The target is a PCI domain-containing protein from Mesangiospermae.

Target sequence: MDPKLTEVAQLFERFKAAFVRNDFDTCSNFLSQLKVKLTEFGSLPPLFQDTPNAVKELTLARDIYEHAVVLSVKIEDQDAFERDFFQLKSYYVDARYVINCLN

Starting nanobody, numbered sequentially along the chain: QVQLQESGGGLVQAGGSLRLSCAVSGIDVSFYLAYWYRQAPGKQRELVAIIFVSGLTTYADSAKGRFTISRDNTKNTVYLQMDNLKPEDTAVYYCNAFNGLGEYWGQGTQVTVSS

Co-folded model of the target and the binder:
Amino acid sequence: MDPKLTEVAQLFERFKAAFVRNDFDTCSNFLSQLKVKLTEFGSLPPLFQDTPNAVKELTLARDIYEHAVVLSVKIEDQDAFERDFFQLKSYYVDARYVINCLN
Amino acid sequence: QVQLQESGGGLVQAGGSLRLSCAVSGIDVSFYLAYWYRQAPGKQRELVAIIFVSGLTTYADSAKGRFTISRDNTKNTVYLQMDNLKPEDTAVYYCNAFNGLGEYWGQGTQVTVSS
Repeated sequence: MDPKLTEVAQLFERFKAAFVRNDFDTCSNFLSQLKVKLTEFGSLPPLFQDTPNAVKELTLARDIYEHAVVLSVKIEDQDAFERDFFQLKSYYVDARYVINCLN
Repeated sequence: QVQLQESGGGLVQAGGSLRLSCAVSGIDVSFYLAYWYRQAPGKQRELVAIIFVSGLTTYADSAKGRFTISRDNTKNTVYLQMDNLKPEDTAVYYCNAFNGLGEYWGQGTQVTVSS
């Protein structure tokens, strides 16, 4: 298991726990940390580098950004919604290019 | 060719329930953001519910607590369960899927709620 991937996954589990209990300040704090850590993965848009963990990294990042978009709706932050949805769109790349990776 | 086929609409009394289905072909819907819109006569189209790839959902205020979006990946189908229907829910309901490059949407199914 890649230590950086494990670290991000564990932080995201803590974000999700706060998310379920509607602790949006804690969610925002964890999200800021998650976004910084995601910059360490070369597999993510726009680079899409082929790494040993690319599918797991892409899947985790997409799930994080889906939660980020819903968080922005819950806190009524239109600027965050637009930024996070724009970023999220990159993870819905046409399956013709990544069919084997999207299982 | 991608097709989204809605069904399950019809006439129902206020307080009743309907389950809309959106059968998807040509893509695996589990890799797409899916959602329902509705449009009533003389009104703008409005978002009703979204289901994200992760399974996370969100709803318009008018639908919260009454409507449930879901997806069955084995049947490649998206659903909208509508409970406690009101005359205000009368509209054509559209199913949509989004892949970052464009949108696919169906022809719509009519829901009519009589008082």

Nothing here was measured at the bench: the structures and outcomes are all computed predictions.

The first step, L33E/N99G, made predicted binding much weaker than that of the starting nanobody, which served as the reference, the best design so far. The binder's L33, in CDR1, had rested against target Y92, while N99 in CDR3 only grazed target Y92 and V93. The variant could not be placed reliably, so its contacts are unknown. Putting a charged carboxylate where leucine had covered an aromatic ring is one plausible cost.

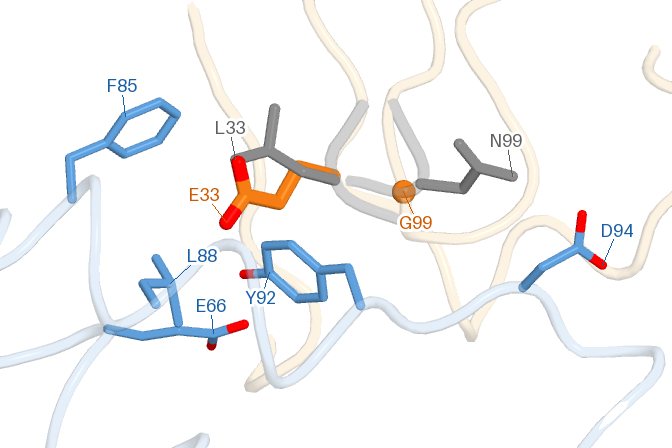
L33E/N99G laid onto the reference pose near target E66, F85, L88 and Y92, with old side chains in gray, new ones in orange and target residues in blue. These views use one predicted model apiece and draw its polar contacts as dashes; some don't hold up in repeat predictions, and the text doesn't count them.

F31L/L33I/G100L/L101F ranked far worse than the reference. In CDR1, L31 picked up a contact with target D94, and I33 stayed against Y92. In CDR3, L100 met target V93 and formed a backbone-to-backbone hydrogen bond with Y92, while F101 lay against V93 where the leucine had met D94. These contacts look reasonable and do not explain the drop.

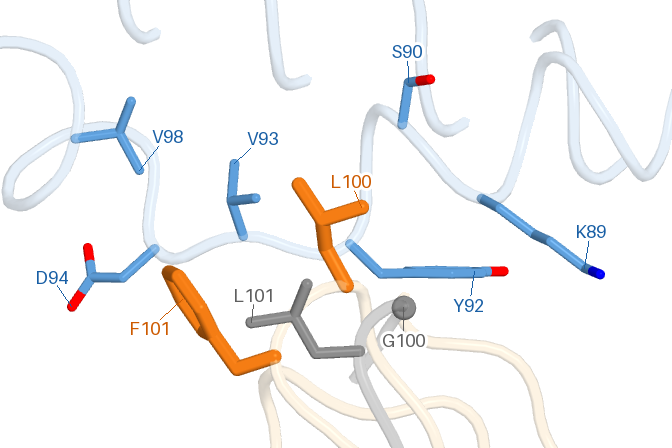
G100L and L101F beside target K89, Y92, V93 and D94.

The calculation strongly disfavored L33M/V53Y/L56S/G100Q. Two of these mutations fell in CDR2, where V53 had contacted target R62 and Y92, and L56 had nestled among target F19, E66, H67 and V70. No dependable pose emerged. Tyrosine may have been too bulky for the first site and serine too small and polar for the second, though the four effects cannot be separated.

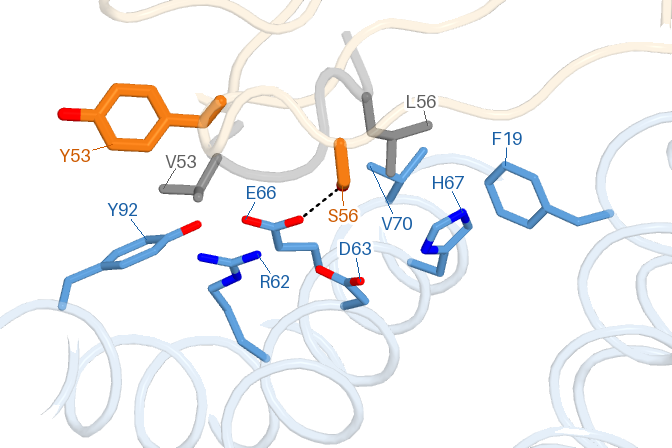
V53Y and L56S with target F19, R62, E66, H67, V70 and Y92.

Next came L56E/L101P, computed to be highly unfavorable. The binder's position on the target became uncertain. In the reference arrangement, a glutamate at 56 would sit beside the target's acidic E66 and nonpolar F19 and V70, a poor match on both counts. Proline may also have distorted CDR3, where L101 had leaned on target D94.

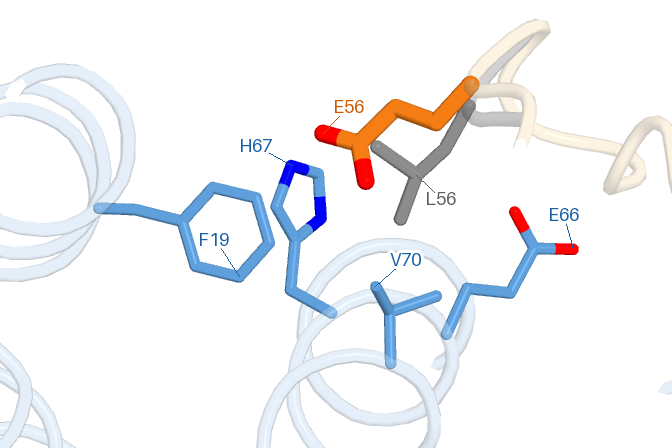
L56E overlaid on the reference pose, among target F19, E66, H67 and V70.

With F31L/G100L, predicted binding was essentially unchanged, and the starting design remained the reference. Binder position 31 had no lasting contact before or after. Where G100 had only brushed target K89 and Y92, L100 reached S90 and V93 and made a backbone hydrogen bond with Y92. Elsewhere, binder N99 settled against target Y92, while binder L56 lost target F19. New contacts evidently need not add up to a better design. Both mutations were also in the second step, which points to L33I, L101F or the combination as the trouble there.

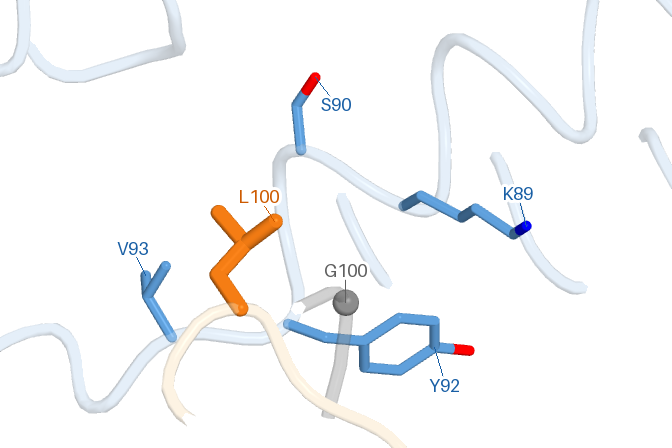
G100L next to target K89, S90, Y92 and V93.

Predicted binding was far weaker for L33R/F52M/S54G/L56I. In the reference, the binder's F52 ring lay against target E66, V70 and L88, and S54 held E66 through both backbone and side-chain hydrogen bonds. The variant had no trustworthy pose. It lacked the ring and the serine hydroxyl, changed the branching at 56 and brought a charge next to target Y92, any of which could have hurt.

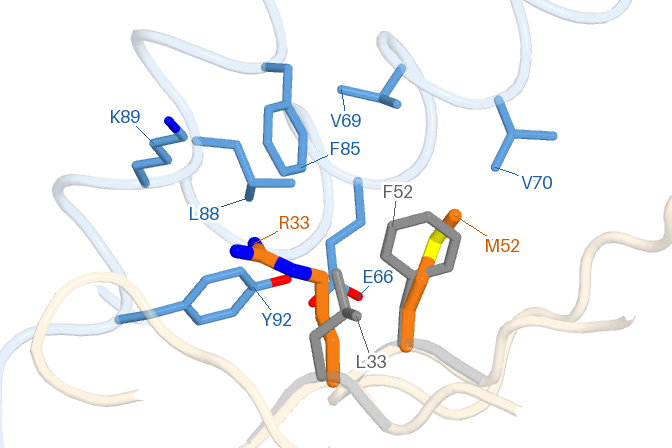
F52M and L33R superimposed on the reference pose, with target E66, V70, F85, L88 and Y92.

F31P/L56V ranked worse than the reference. The binder's P31 gained a contact with target R96, but V56 only skimmed target E66, H67 and V70 and no longer reached F19. Valine is hydrophobic like leucine but one carbon shorter, so the site probably needs reach as well as nonpolar character. An effect of proline on CDR1 cannot be excluded.

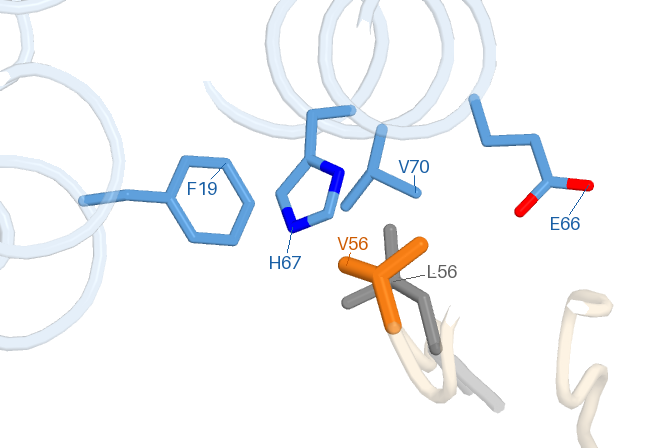
L56V facing target F19, E66, H67 and V70.

The step F31Y/F52Y/T58Y/F98N was heavily disfavored by the calculation. With no reliable placement for the variant, only the old contacts offer clues. The binder's F98 had lain along target K89 and Y92, a surface that asparagine would cover less well. A hydroxyl added to binder F52 might also fit badly near target V70 and L88. Binder positions 31 and 58 had little contact to lose.

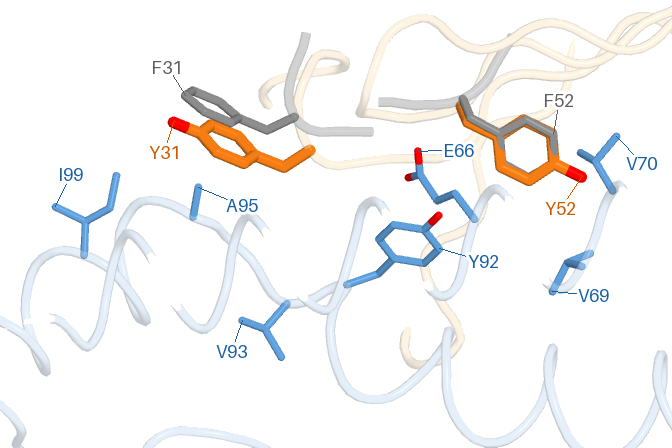
F52Y and F31Y with target E66, V69, V70, Y92 and V93.

L33S/S54R was computed to be very unfavorable and left the binding mode unresolved. Arginine might seem a natural partner for target E66, but the binder's small S54 already hydrogen-bonded to it at close range, and a long side chain may be unable to keep that geometry. Serine at 33 also removed most of the nonpolar surface that had met target Y92.

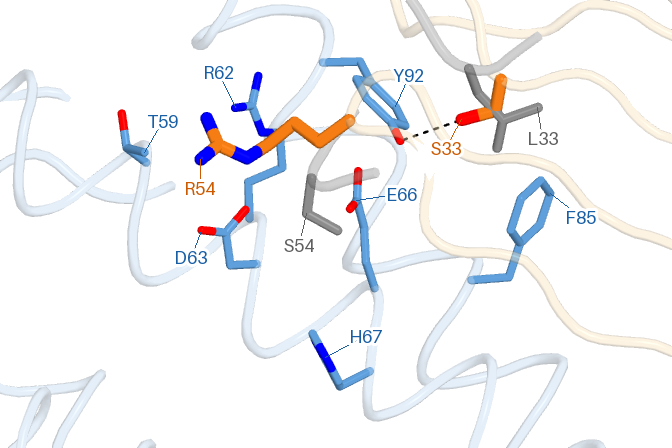
S54R and L33S near target R62, D63, E66, F85 and Y92.

For F52A/S54Y/G100V, predicted binding was much weaker, and no clear pose was found. Alanine at 52 would leave a gap over target V70 and L88, while tyrosine at 54 would put a large ring where serine had bonded to target E66. These CDR2 changes seem likelier causes than G100V, since position 100 had already tolerated leucine.

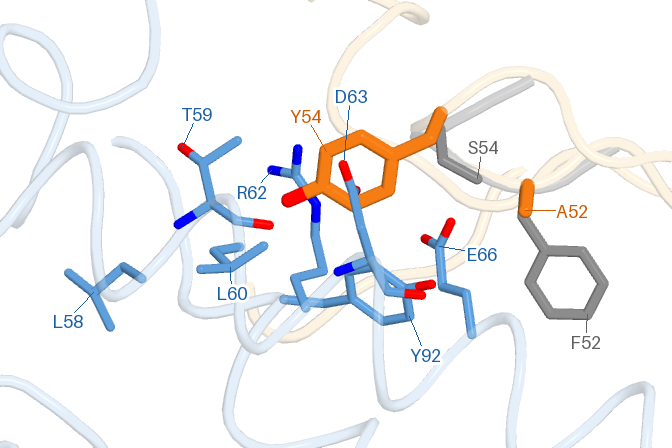
S54Y and F52A placed on the reference pose, alongside target T59, R62, D63 and E66.

L56M/F98L/N99Y ranked far below the reference. The binder's M56 kept target E66, H67 and V70 but lost F19, L98 contacted target F85 and K89 without reaching Y92, and Y99 only grazed that tyrosine. Binder Y35 now met target F85, and binder L47 and I50 met F81. Meanwhile, binder V53 lost target R62, and both V53 and S54 lost their backbone hydrogen bonds to E66. The nanobody appears to have shifted, gaining nonpolar contacts at the expense of its CDR2 anchor.

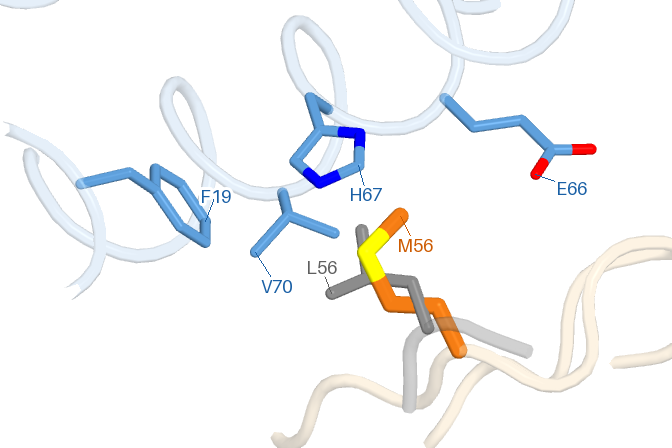
L56M among target F19, E66, H67 and V70.

The calculation came out strongly against L33N/F98R/N99D/L101V, whose contacts could not be assigned with confidence. Arginine at binder position 98 would bring a positive charge up to target K89, and asparagine at 33 would replace a hydrophobic partner of target Y92 with a polar one. Either could have undermined this side of the interface.

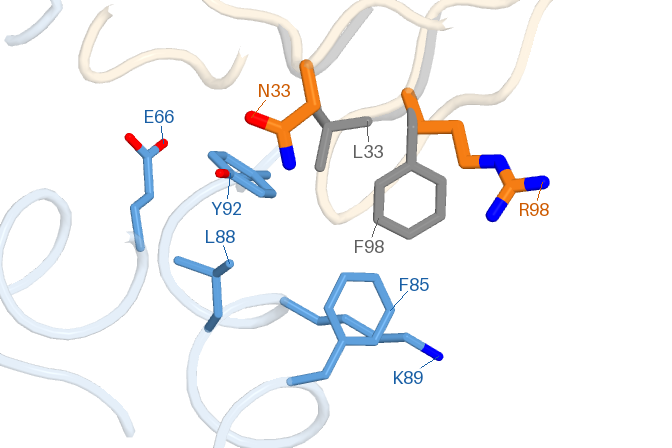
F98R and L33N mapped onto the reference pose, with target F85, L88, K89 and Y92.

F31Q/L33M/S54R/N99Y gave much weaker predicted binding, with no settled pose. It shared S54R with one earlier step and L33M with another, and both had fared similarly. Losing the serine's hydrogen bond to target E66 is a reasonable suspect, as is a more flexible side chain against target Y92, but neither mutation was tested alone.

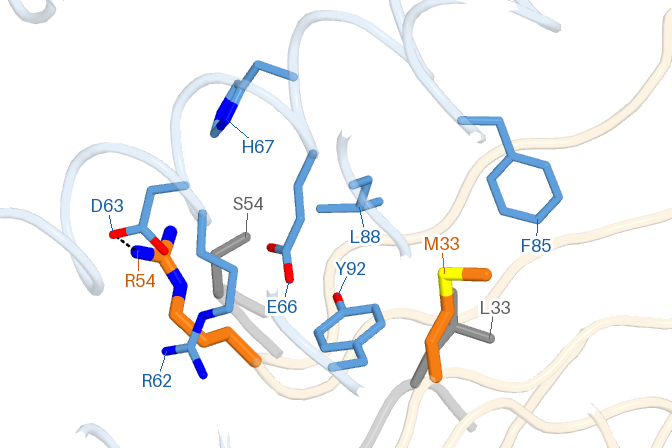
S54R and L33M beside target R62, E66, H67, F85 and Y92.

F31L/L33I/T58L/F98D was favored by the calculation and became the new reference, with all four mutations carried forward. The binder's D98 formed a salt bridge with target K89, replacing phenylalanine's packing with a charge pair. I33 kept target Y92 and added F85, perhaps covering some of the surface that the ring had left. L58 sat against target V70 and V73, a nonpolar patch where threonine had only brushed V73, while L31 made just a glancing contact with target Y92. The credit cannot be divided, but the presence of L33I here makes L101F the likelier culprit in the second step.

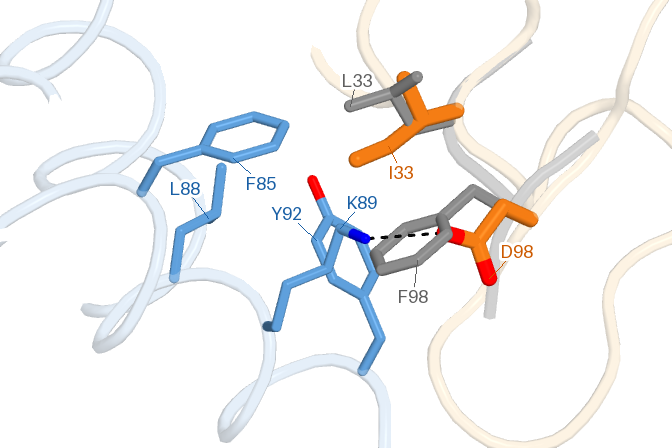
L33I and F98D with target F85, L88, K89 and Y92.

Built on this new reference, Y35H/S54I/G100Y/L101K ranked far worse and could not be positioned with any certainty. Isoleucine at 54 has no hydroxyl to offer target E66, and lysine at 101 put a charge where leucine had been resting on target V93. Binder Y35 and G100 had made only faint contacts, so the effects of changing them are harder to judge.

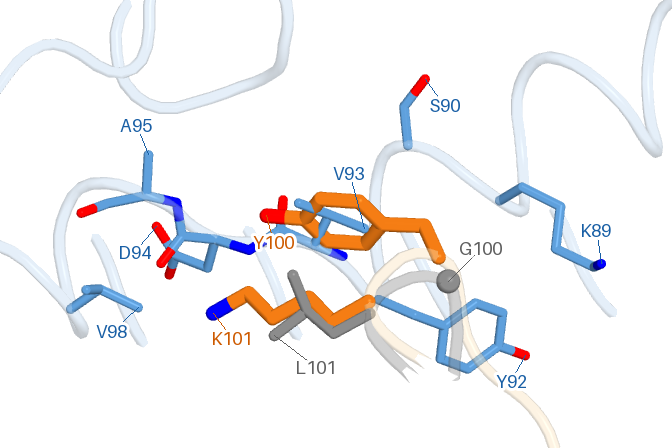
G100Y and L101K laid onto the reference pose near target K89, Y92, V93 and D94.

Y35R/F52Y/V53P/D98S was computed to be strongly unfavorable, and its pose was unreliable. The binder's V53 had hydrogen-bonded to target E66 through its backbone, and proline lacks the amide hydrogen needed to donate such a bond. Serine at 98 gave up the charge that paired with target K89, while arginine at 35 added a like charge near that lysine. F52Y again put a hydroxyl into a largely nonpolar site, here including target V69, V70, F85 and L88.

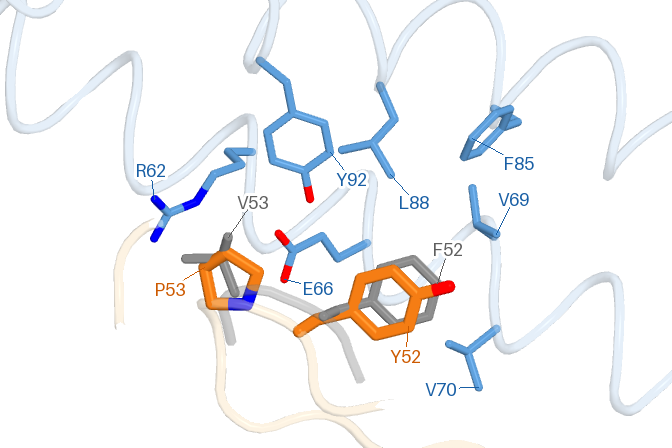
F52Y and V53P with target R62, E66, V70, F85, L88 and Y92.

Predicted binding was stronger with L58I/L101I, which took over as the reference. Both binder residues kept their partners, target V70 and V73 for position 58 and target V93 for position 101. Nearby, binder Y35 closed onto target F85 and binder N99 onto Y92. Isoleucine branches closer to the backbone than leucine, which may have seated the loops more snugly while keeping the same hydrophobic character.

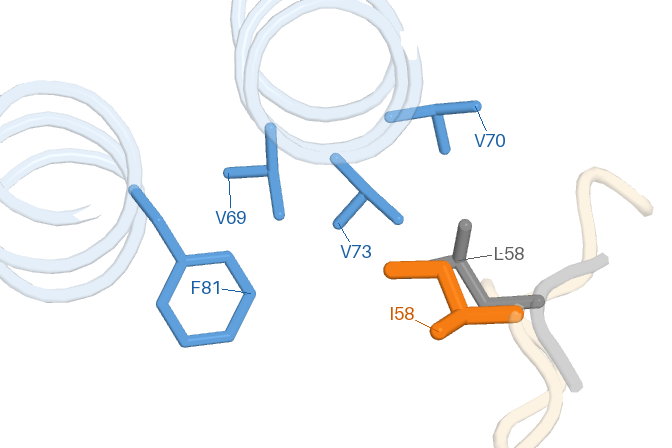
L58I opposite target V69, V70, V73 and F81.

Y32V/A34M/G102N ranked better than that reference and was kept. The contacts do not account for the gain: binder position 32 still only grazed target Y92, positions 34 and 102 had no persistent contact before or after, and binder N99 lost its packing against Y92. An indirect effect on the shape or support of the loops is possible.

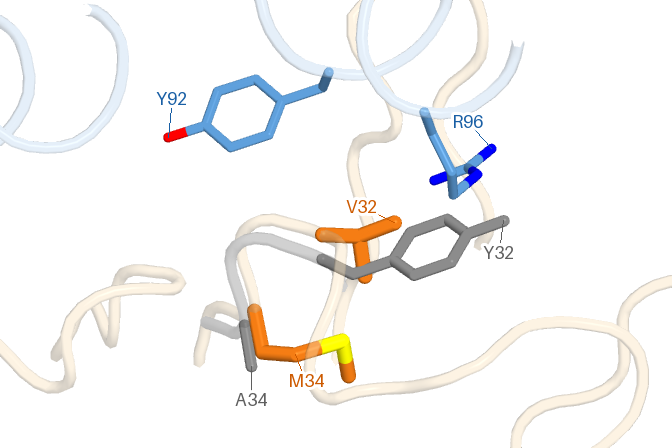
Y32V and A34M with target Y92 and R96.

That variant was the best design overall. It carried F31L/Y32V/L33I/A34M/T58I/F98D/L101I/G102N, ranked far better than the starting nanobody and had a confidently predicted interface.

Final sequence: QVQLQESGGGLVQAGGSLRLSCAVSGIDVSLVIMYWYRQAPGKQRELVAIIFVSGLTIYADSAKGRFTISRDNTKNTVYLQMDNLKPEDTAVYYCNADNGINEYWGQGTQVTVSS

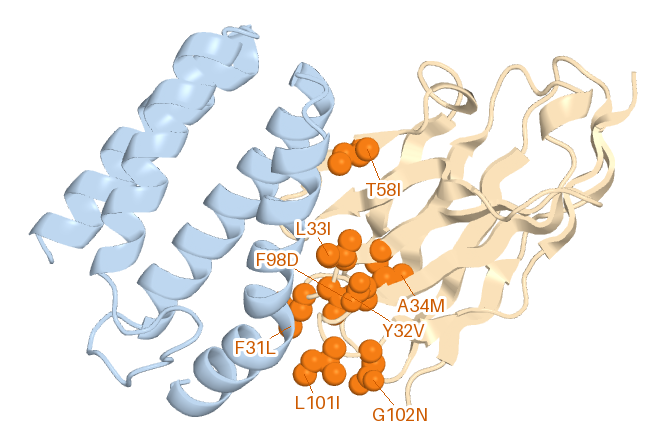
The whole final complex, with the target in pale blue, the binder in pale orange and side chains that differ from the start as orange spheres.

On this helical face of the target, the predictions favor a binder that preserves the core of CDR2. That means phenylalanine at 52 against target E66, V70, F85 and L88, valine at 53 and serine at 54 hydrogen-bonding to target E66, and leucine at 56 reaching target F19, H67 and V70. Every variant that altered one of these four ranked worse, although always alongside other mutations.

Around that core, the calculation prefers branched hydrophobic side chains: isoleucine at 33 for target F85 and Y92, at 58 for V70 and V73, and at 101 for V93. Binder Y35 adds cover for target F85, and aspartate at 98 supplies a countercharge for target K89. The binder's V32, M34 and N102 were favored as a group despite making little or no contact.

The disfavored combinations suggest avoiding polar or charged residues at binder positions 33 and 56, a shorter side chain at 56, bulk at 54, proline at 53 and positive charge near target K89. Above all, the predictions favor added contacts only when the hydrogen bonds from CDR2 to target E66 stay in place.